Interviewer: How can a small helical binder cover exposed hydrophobic side chains while accommodating the charges and backbone polar groups among them? That is the problem at this site on TrmO, a bacterial tRNA (N6-threonylcarbamoyladenosine(37)-N6)-methyltransferase.

The target sequence is: MPDHDASTGVGIDKGGLSGGKVCFNVIGYVNSPYRDPKEILMQPLNLNDTEGSIEIISSCAEGLEGLEKFTHIYVFYHMHRAGRPFIKVKPPFQEEQGIFATRADCRPSPLGFSIVELLRIEGNILHIRGVNMIDGEAVIDIKPYSADFDKVL

The starting 70-residue minibinder is: MKKEREELEKLVEKEFQKLNAELAKEFLEEIKKMAKDPEEYEELVFRYVHVFRFYIAKKRKKLYKKYGLL

The predicted pose of the binder on its target:
Amino acid sequence: MPDHDASTGVGIDKGGLSGGKVCFNVIGYVNSPYRDPKEILMQPLNLNDTEGSIEIISSCAEGLEGLEKFTHIYVFYHMHRAGRPFIKVKPPFQEEQGIFATRADCRPSPLGFSIVELLRIEGNILHIRGVNMIDGEAVIDIKPYSADFDKVL
Amino acid sequence: MKKEREELEKLVEKEFQKLNAELAKEFLEEIKKMAKDPEEYEELVFRYVHVFRFYIAKKRKKLYKKYGLL
Repeated sequence: MPDHDASTGVGIDKGGLSGGKVCFNVIGYVNSPYRDPKEILMQPLNLNDTEGSIEIISSCAEGLEGLEKFTHIYVFYHMHRAGRPFIKVKPPFQEEQGIFATRADCRPSPLGFSIVELLRIEGNILHIRGVNMIDGEAVIDIKPYSADFDKVL
Repeated sequence: MKKEREELEKLVEKEFQKLNAELAKEFLEEIKKMAKDPEEYEELVFRYVHVFRFYIAKKRKKLYKKYGLL
């Protein structure tokens, strides 16, 4: 429980790693062949044509209208197996660094994101390729990817 | 010219696959040394899987640069 002004949400939750909380709606769930992160780790980066899907909840399905014209999408998801958060980590073979300079799961807000290929949409099911997410992770949001906009030159 | 670049890219991608596998093994071995027991080992693998993917992506870029493909 925060011990301070509710208007800002700035507080000392979980050992001071939170300025307050916001709530997000779950809009879907990932279906992935990966249950063990070692499988993701051993998948050669250049061969990730792993297929999966995202099932969007019925009340959000109309929001998919128009998405089919994009070849790639961002998927924002809750890394539901993330452990307790750290503000600094020392990954294997790397120097100690601030959590925001890493992709480690043990971050103050365990939000992940991936760019995946959108193969097709069937009703409320997005068929995707290039999956690197654990099965069952909750999807918080989806946005189209466009190289014309997103690619940093 | 495009055929030669395409064949060089295939060669480099094969070399990258070997590098990826070797580094993944080394990464997991280091995590094993860091962990006090098998349960912590699994936790640390979850913690750092995407760190590894980010790390290996840099190695791939470096390999492409070495062969003049970037």

Designer: All structures and binding changes here are predictions, not measurements. The binder's first helix lies along the target's L41 to L47 and against P92 and F93. Its second helix meets P37, L41 and the loops around P91 and D105. Each mutant is compared with the template, the best design so far.

Interviewer: Does A24I/E30V/Y41R/F54W gain or lose affinity?

Designer: It is predicted to lose affinity. In the first helix, I24 adds contact with the target's L41, but V30 gives up the target's F93. In the second, R41 loses the tyrosine's packing against the target's K38, while W54 keeps R103. The lost packing may outweigh the gain.

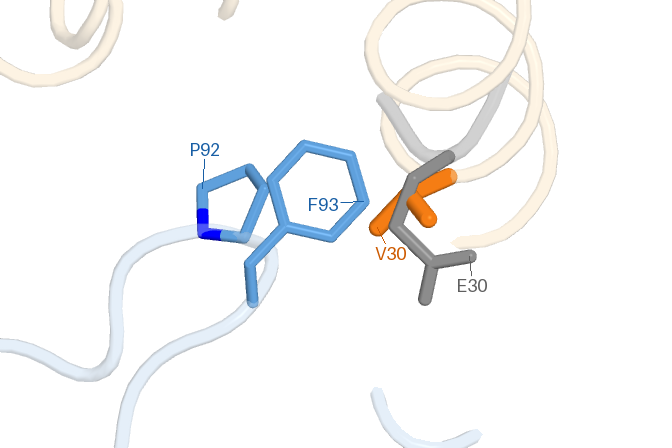
E30V near the target's P92 and F93, with the old side chain gray, the new one orange and target residues blue. The close-ups each come from a single predicted structure, whose polar contacts are dashed; a bond that most other predictions lack is treated as absent in the text.

Interviewer: If E30Q/I31V/F46Y/R53Q were made, would binding suffer?

Designer: No, it is expected to hold steady. Y46 adds hydrogen bonds to the target's E137 and R81 backbone, and Q53 bonds to its N132. Q30 keeps the old contacts, while V31 nearly loses the target's P92. New hydrogen bonds must repay the cost of displacing water, which may explain the tie. The template stays.

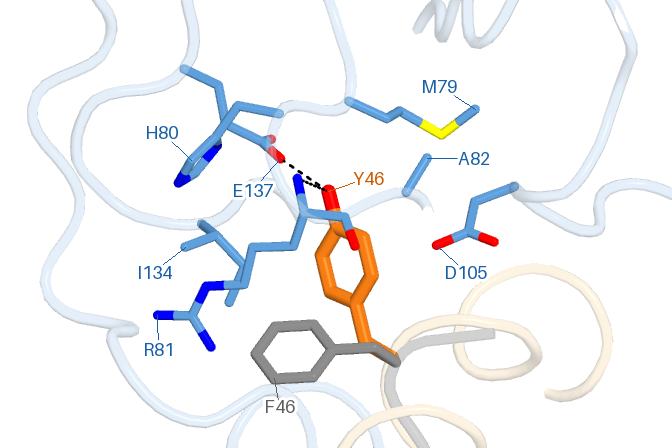
F46Y with target residues including R81, D105 and E137.

Interviewer: L28I/Y48N/H50F/R53A would impair recognition. True?

Designer: True, in the prediction. The binder's Y48 lies against the target's V89, P91, P92 and A104, and asparagine keeps only P92. A53 loses the target's N132, I28 changes little, and F50 adds the target's M79 and R103. I suspect the missing tyrosine ring matters.

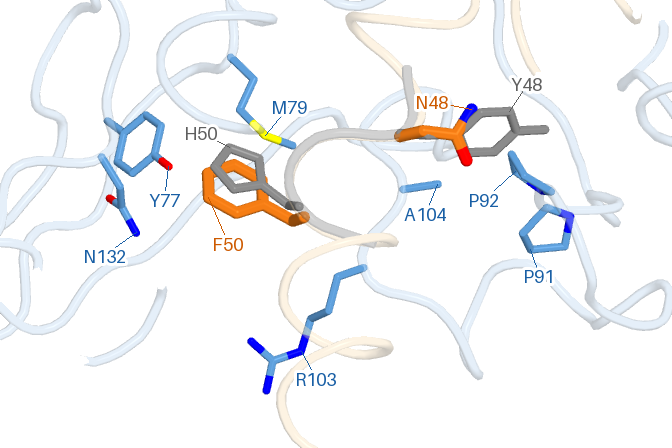
Y48N and H50F near the target's M79, P91, P92, R103 and A104.

Interviewer: Does F16L/F54M improve or worsen binding?

Designer: Neither; it looks neutral in the model. L16 loses the ring's contacts with the target's L45 and N46, and M54 only grazes its R103. Both rings seem dispensable in this template, which stays unchanged.

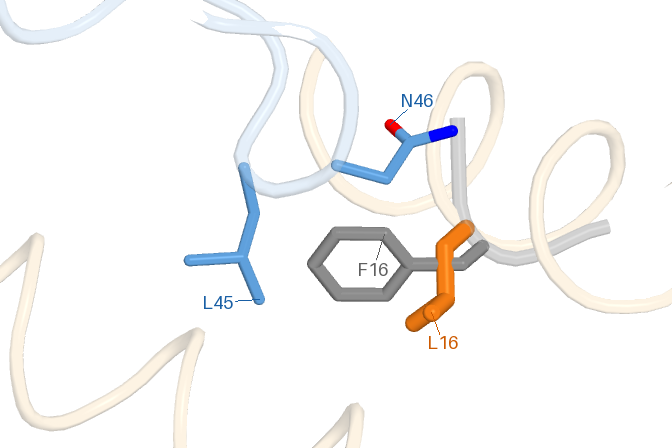
F16L beside the target's L45 and N46.

Interviewer: Tell me whether F27W/F46H gains or loses affinity.

Designer: It gains predicted affinity and becomes the template. W27 keeps the target's P92 and F93 but leaves L41. H46 still packs against the target's P37 and R81, and trades I134 for a hydrogen bond to D105. A polar ring plausibly suits those charged neighbors, though either mutation could supply the gain.

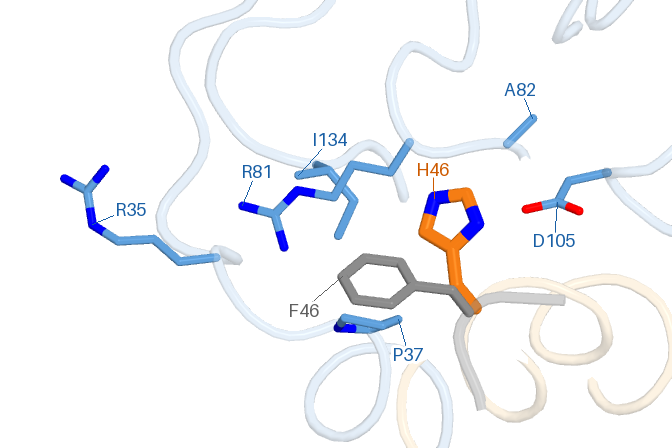
F46H near the target's P37, R81, D105 and I134.

Interviewer: Would binding suffer with N20Y/E43R/V49M/I56A?

Designer: No, modelled binding improves, and this mutant becomes the template. N20 touched the target's P44 and bonded to the L45 backbone. Y20 spreads over M42, Q43 and P44, bonding to the backbone of L41 and Q43. The longer M49 adds the target's P37 to I40 and L41. A56 largely withdraws from the target's L45, and R43 has no stable partner. The binder's E42 also gains a salt bridge to the target's R81. Fuller coverage of the target's short helix may explain the gain.

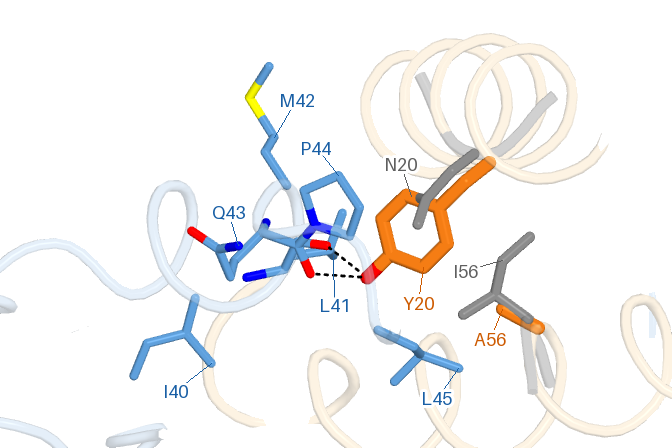
N20Y and I56A along the target's I40 to L45.

Interviewer: Is it true that R5E/Q17V/V45I/K62E would impair recognition?

Designer: Not true; predicted recognition improves, so these mutations are carried forward. V17 keeps the target's L47, I45 keeps its P37 and K38, and positions 5 and 62 have no lasting contact before or after. The contacts don't explain the gain.

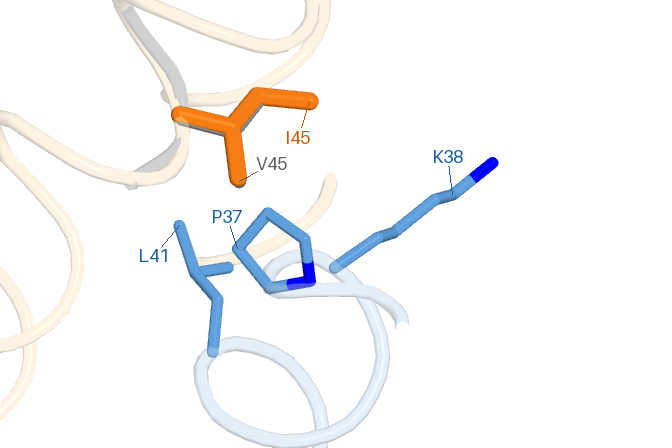
V45I beside the target's P37, K38 and L41.

Interviewer: Can you tell me whether E13K/V17N/Y20I/E26L improves or worsens binding?

Designer: It worsens computed binding. K13 loses the hydrogen bonds to the target's N46, and N17 leaves its L47. I20 packs against the target's L45 but has no hydroxyl to bond with the backbone. L26 remains marginal. The first helix probably loses several anchors together.

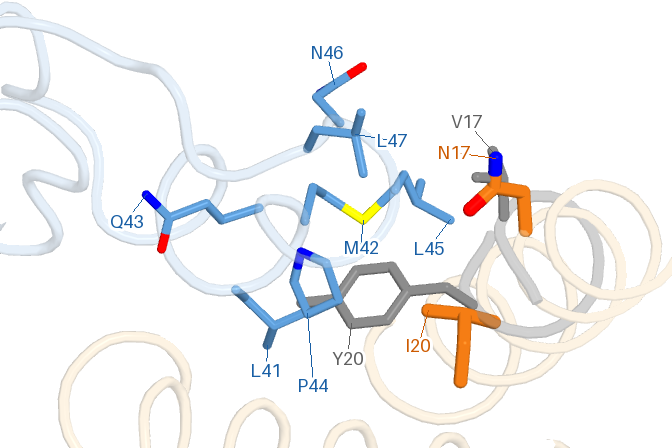
Y20I and V17N along the target's L41 to L47.

Interviewer: Does E26Y/R47F/Y48I/H50R gain or lose affinity?

Designer: It loses a great deal of predicted affinity. F47 loses the target's F86 and the backbone hydrogen bond to D105. I48 keeps the target's P92 and adds L41, but leaves V89, P91 and A104. Y26 finds no partner. R50 gains a salt bridge to the target's E137 and a hydrogen bond to Y77, apparently too little to compensate.

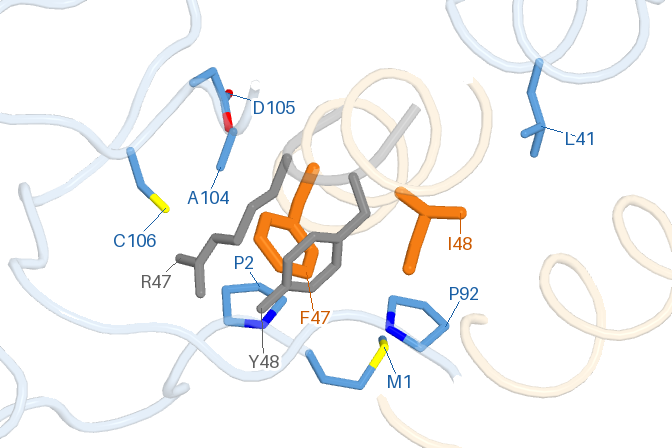
R47F and Y48I near the target's L41, P92, A104, D105 and C106.

Interviewer: If F52N/A57F were made, would binding suffer?

Designer: Yes, severely, according to the model. F52 packs against the target's L41, which the small, polar N52 scarcely reaches. Position 57 only brushes the target's L45 either way. Uncovering L41 is a plausible cause, though the added bulk at 57 could also disturb the binder.

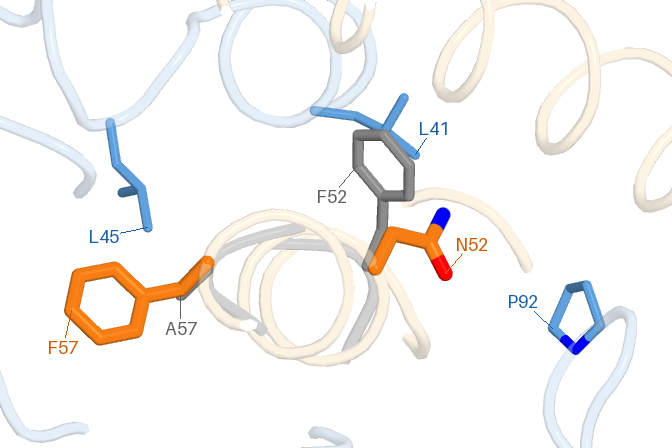
F52N and A57F near the target's L41, L45 and P92.

Interviewer: Y48N/H50T would impair recognition. True?

Designer: True, predicted recognition is impaired. N48 barely reaches the target's P91 and P92, and T50 trades its N132 for R103. The binder's R47 also loses its backbone bond to the target's D105. Again, asparagine seems a poor cover for the prolines.

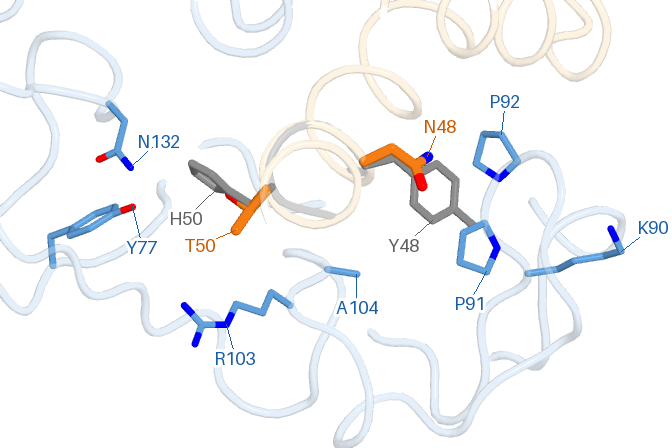
Y48N and H50T near the target's P91, P92, R103 and N132.

Interviewer: Does A24G/R53Q improve or worsen binding?

Designer: Neither in the prediction, so the template stays. Position 24 has little contact either way. Q53 preserves arginine's hydrogen bonds to the target's I40 and Q43 backbone and its packing on L45, and adds a bond to N132. That suggests position 53 needs no positive charge.

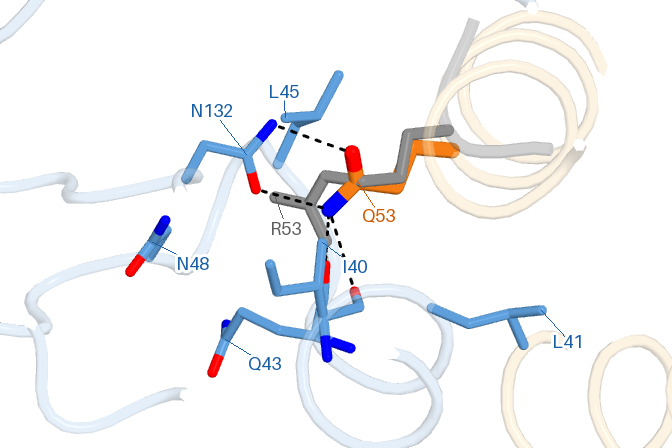
R53Q among the target's I40, Q43, L45 and N132.

Interviewer: Does F16L/R53H gain or lose affinity?

Designer: Its computed affinity falls sharply. H53 bonds to the target's I40 and L41 backbone but loses Q43 and L45. L16 again loses contact, and the binder's E13 and V17 lose their hold on the target's N46 and L47. F16L was tolerated earlier, which casts suspicion on histidine, but the template has changed since.

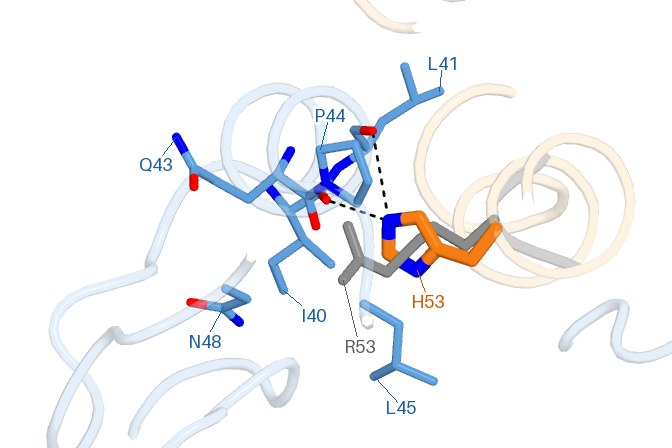
R53H near the target's I40, L41, Q43 and L45.

Interviewer: Would L28A/E42K/A56L/R60D make binding suffer?

Designer: Yes, a large loss is predicted. A28 gives up most of leucine's packing against the target's K38, L41 and M42. K42 removes an acid near the target's D36, but also the salt bridge to R81. L56 and D60 hardly engage the target. The lost packing and charge reversal may both contribute.

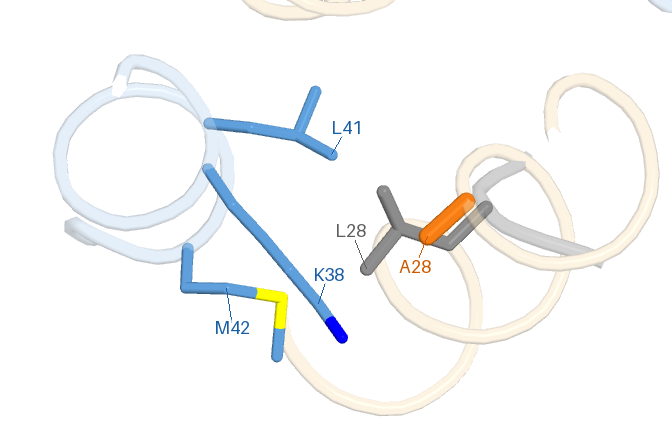
L28A facing the target's K38, L41 and M42.

Interviewer: Is it true that F16Y/I31V/I45V/F52Y would impair recognition?

Designer: True, and greatly so in the model. Y16 loses the target's L45, V31 nearly loses its P92, and the binder's W27 leaves the target's F93. V45 and Y52 keep their partners. These modest changes don't readily explain so large a loss, although a hydroxyl at 52 might be costly in hydrophobic surroundings.

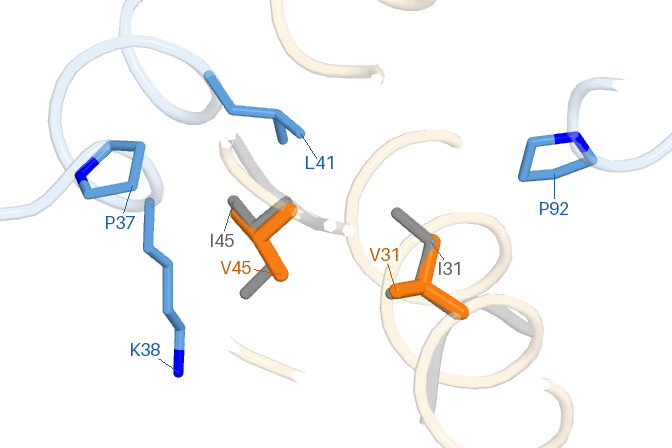
I45V and I31V near the target's P37, K38, L41 and P92.

Interviewer: Does F16L/V17N/W27M/M49K improve or worsen binding?

Designer: It greatly worsens predicted binding. K49 forms a salt bridge with the target's D105 but loses L41 and puts a charge beside P37 and I40. M27 loses the target's F93, L16 disengages, and N17 swaps the target's L47 for a hydrogen bond to N46. The polar gains probably cannot repay the lost packing.

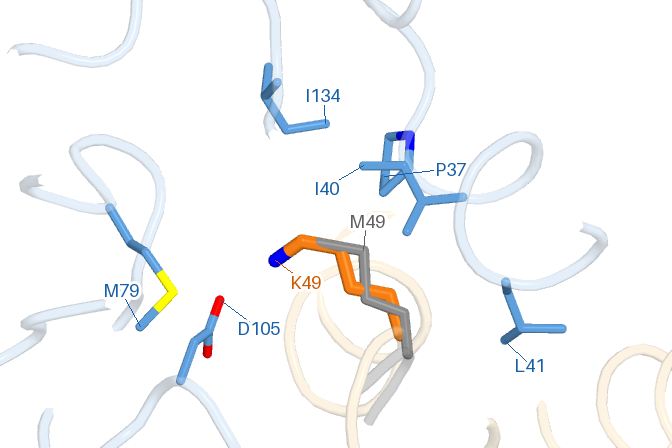
M49K among the target's P37, I40, L41 and D105.

Interviewer: Tell me whether I31L/R47S/Y48E/R53H gains or loses affinity.

Designer: It is expected to lose heavily. E48 only skims the target's prolines. S47 adds a hydrogen bond to the target's D105 but abandons F86 and C106. L31 and H53 keep their predecessors' partners. Lost packing at 47 and 48 is a likely contributor.

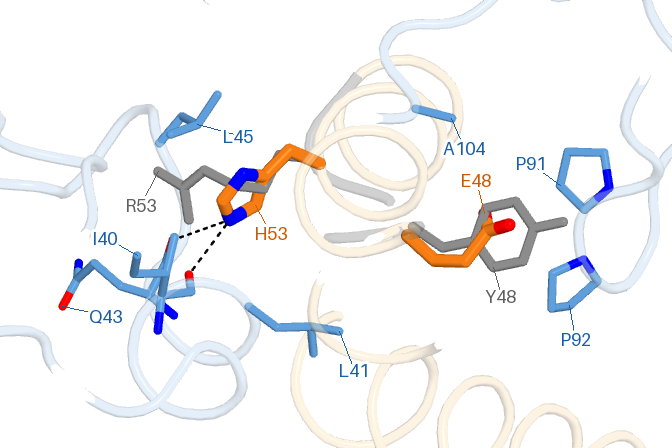
R53H and Y48E near the target's I40, Q43, L45, P91 and P92.

Interviewer: Which design is best overall?

Designer: The one carrying R5E/Q17V/N20Y/F27W/E43R/V45I/F46H/V49M/I56A/K62E, whose predicted binding is far better than the starting design's.

Its sequence is: MKKEEEELEKLVEKEFVKLYAELAKEWLEEIKKMAKDPEEYERLIHRYMHVFRFYAAKKRKELYKKYGLL

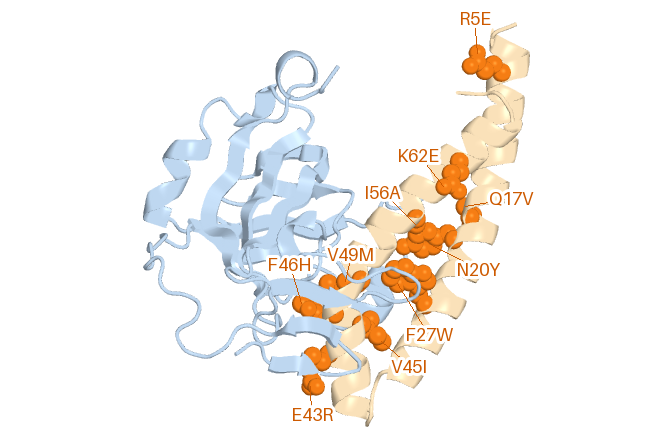
The final complex, with the target pale blue, the binder pale orange and side chains that differ from the start as orange spheres.

Interviewer: What does this target want from a binder?

Designer: Mutations always came in groups, so individual preferences are inferences. The predictions favor hydrophobic cover from the binder's L28, I45, M49 and F52 around the target's P37 to M42, and aromatic rings at 27 and 48 against its P91 to F93 region. Every mutant replacing Y48 or F52 fares worse.

They also favor well-placed polar partners on the binder: E13 for the target's N46, Y20 for exposed backbone, E42 for R81, H46 for D105, and arginine or glutamine at 53 for the I40 and Q43 backbone. The binder's R47 offers a long side chain to the target's F86 and C106.

The predictions argue against small or charged replacements at binder positions 48, 49 and 52, against alanine at 28 or histidine at 53, and against trading hydrophobic packing for a new salt bridge.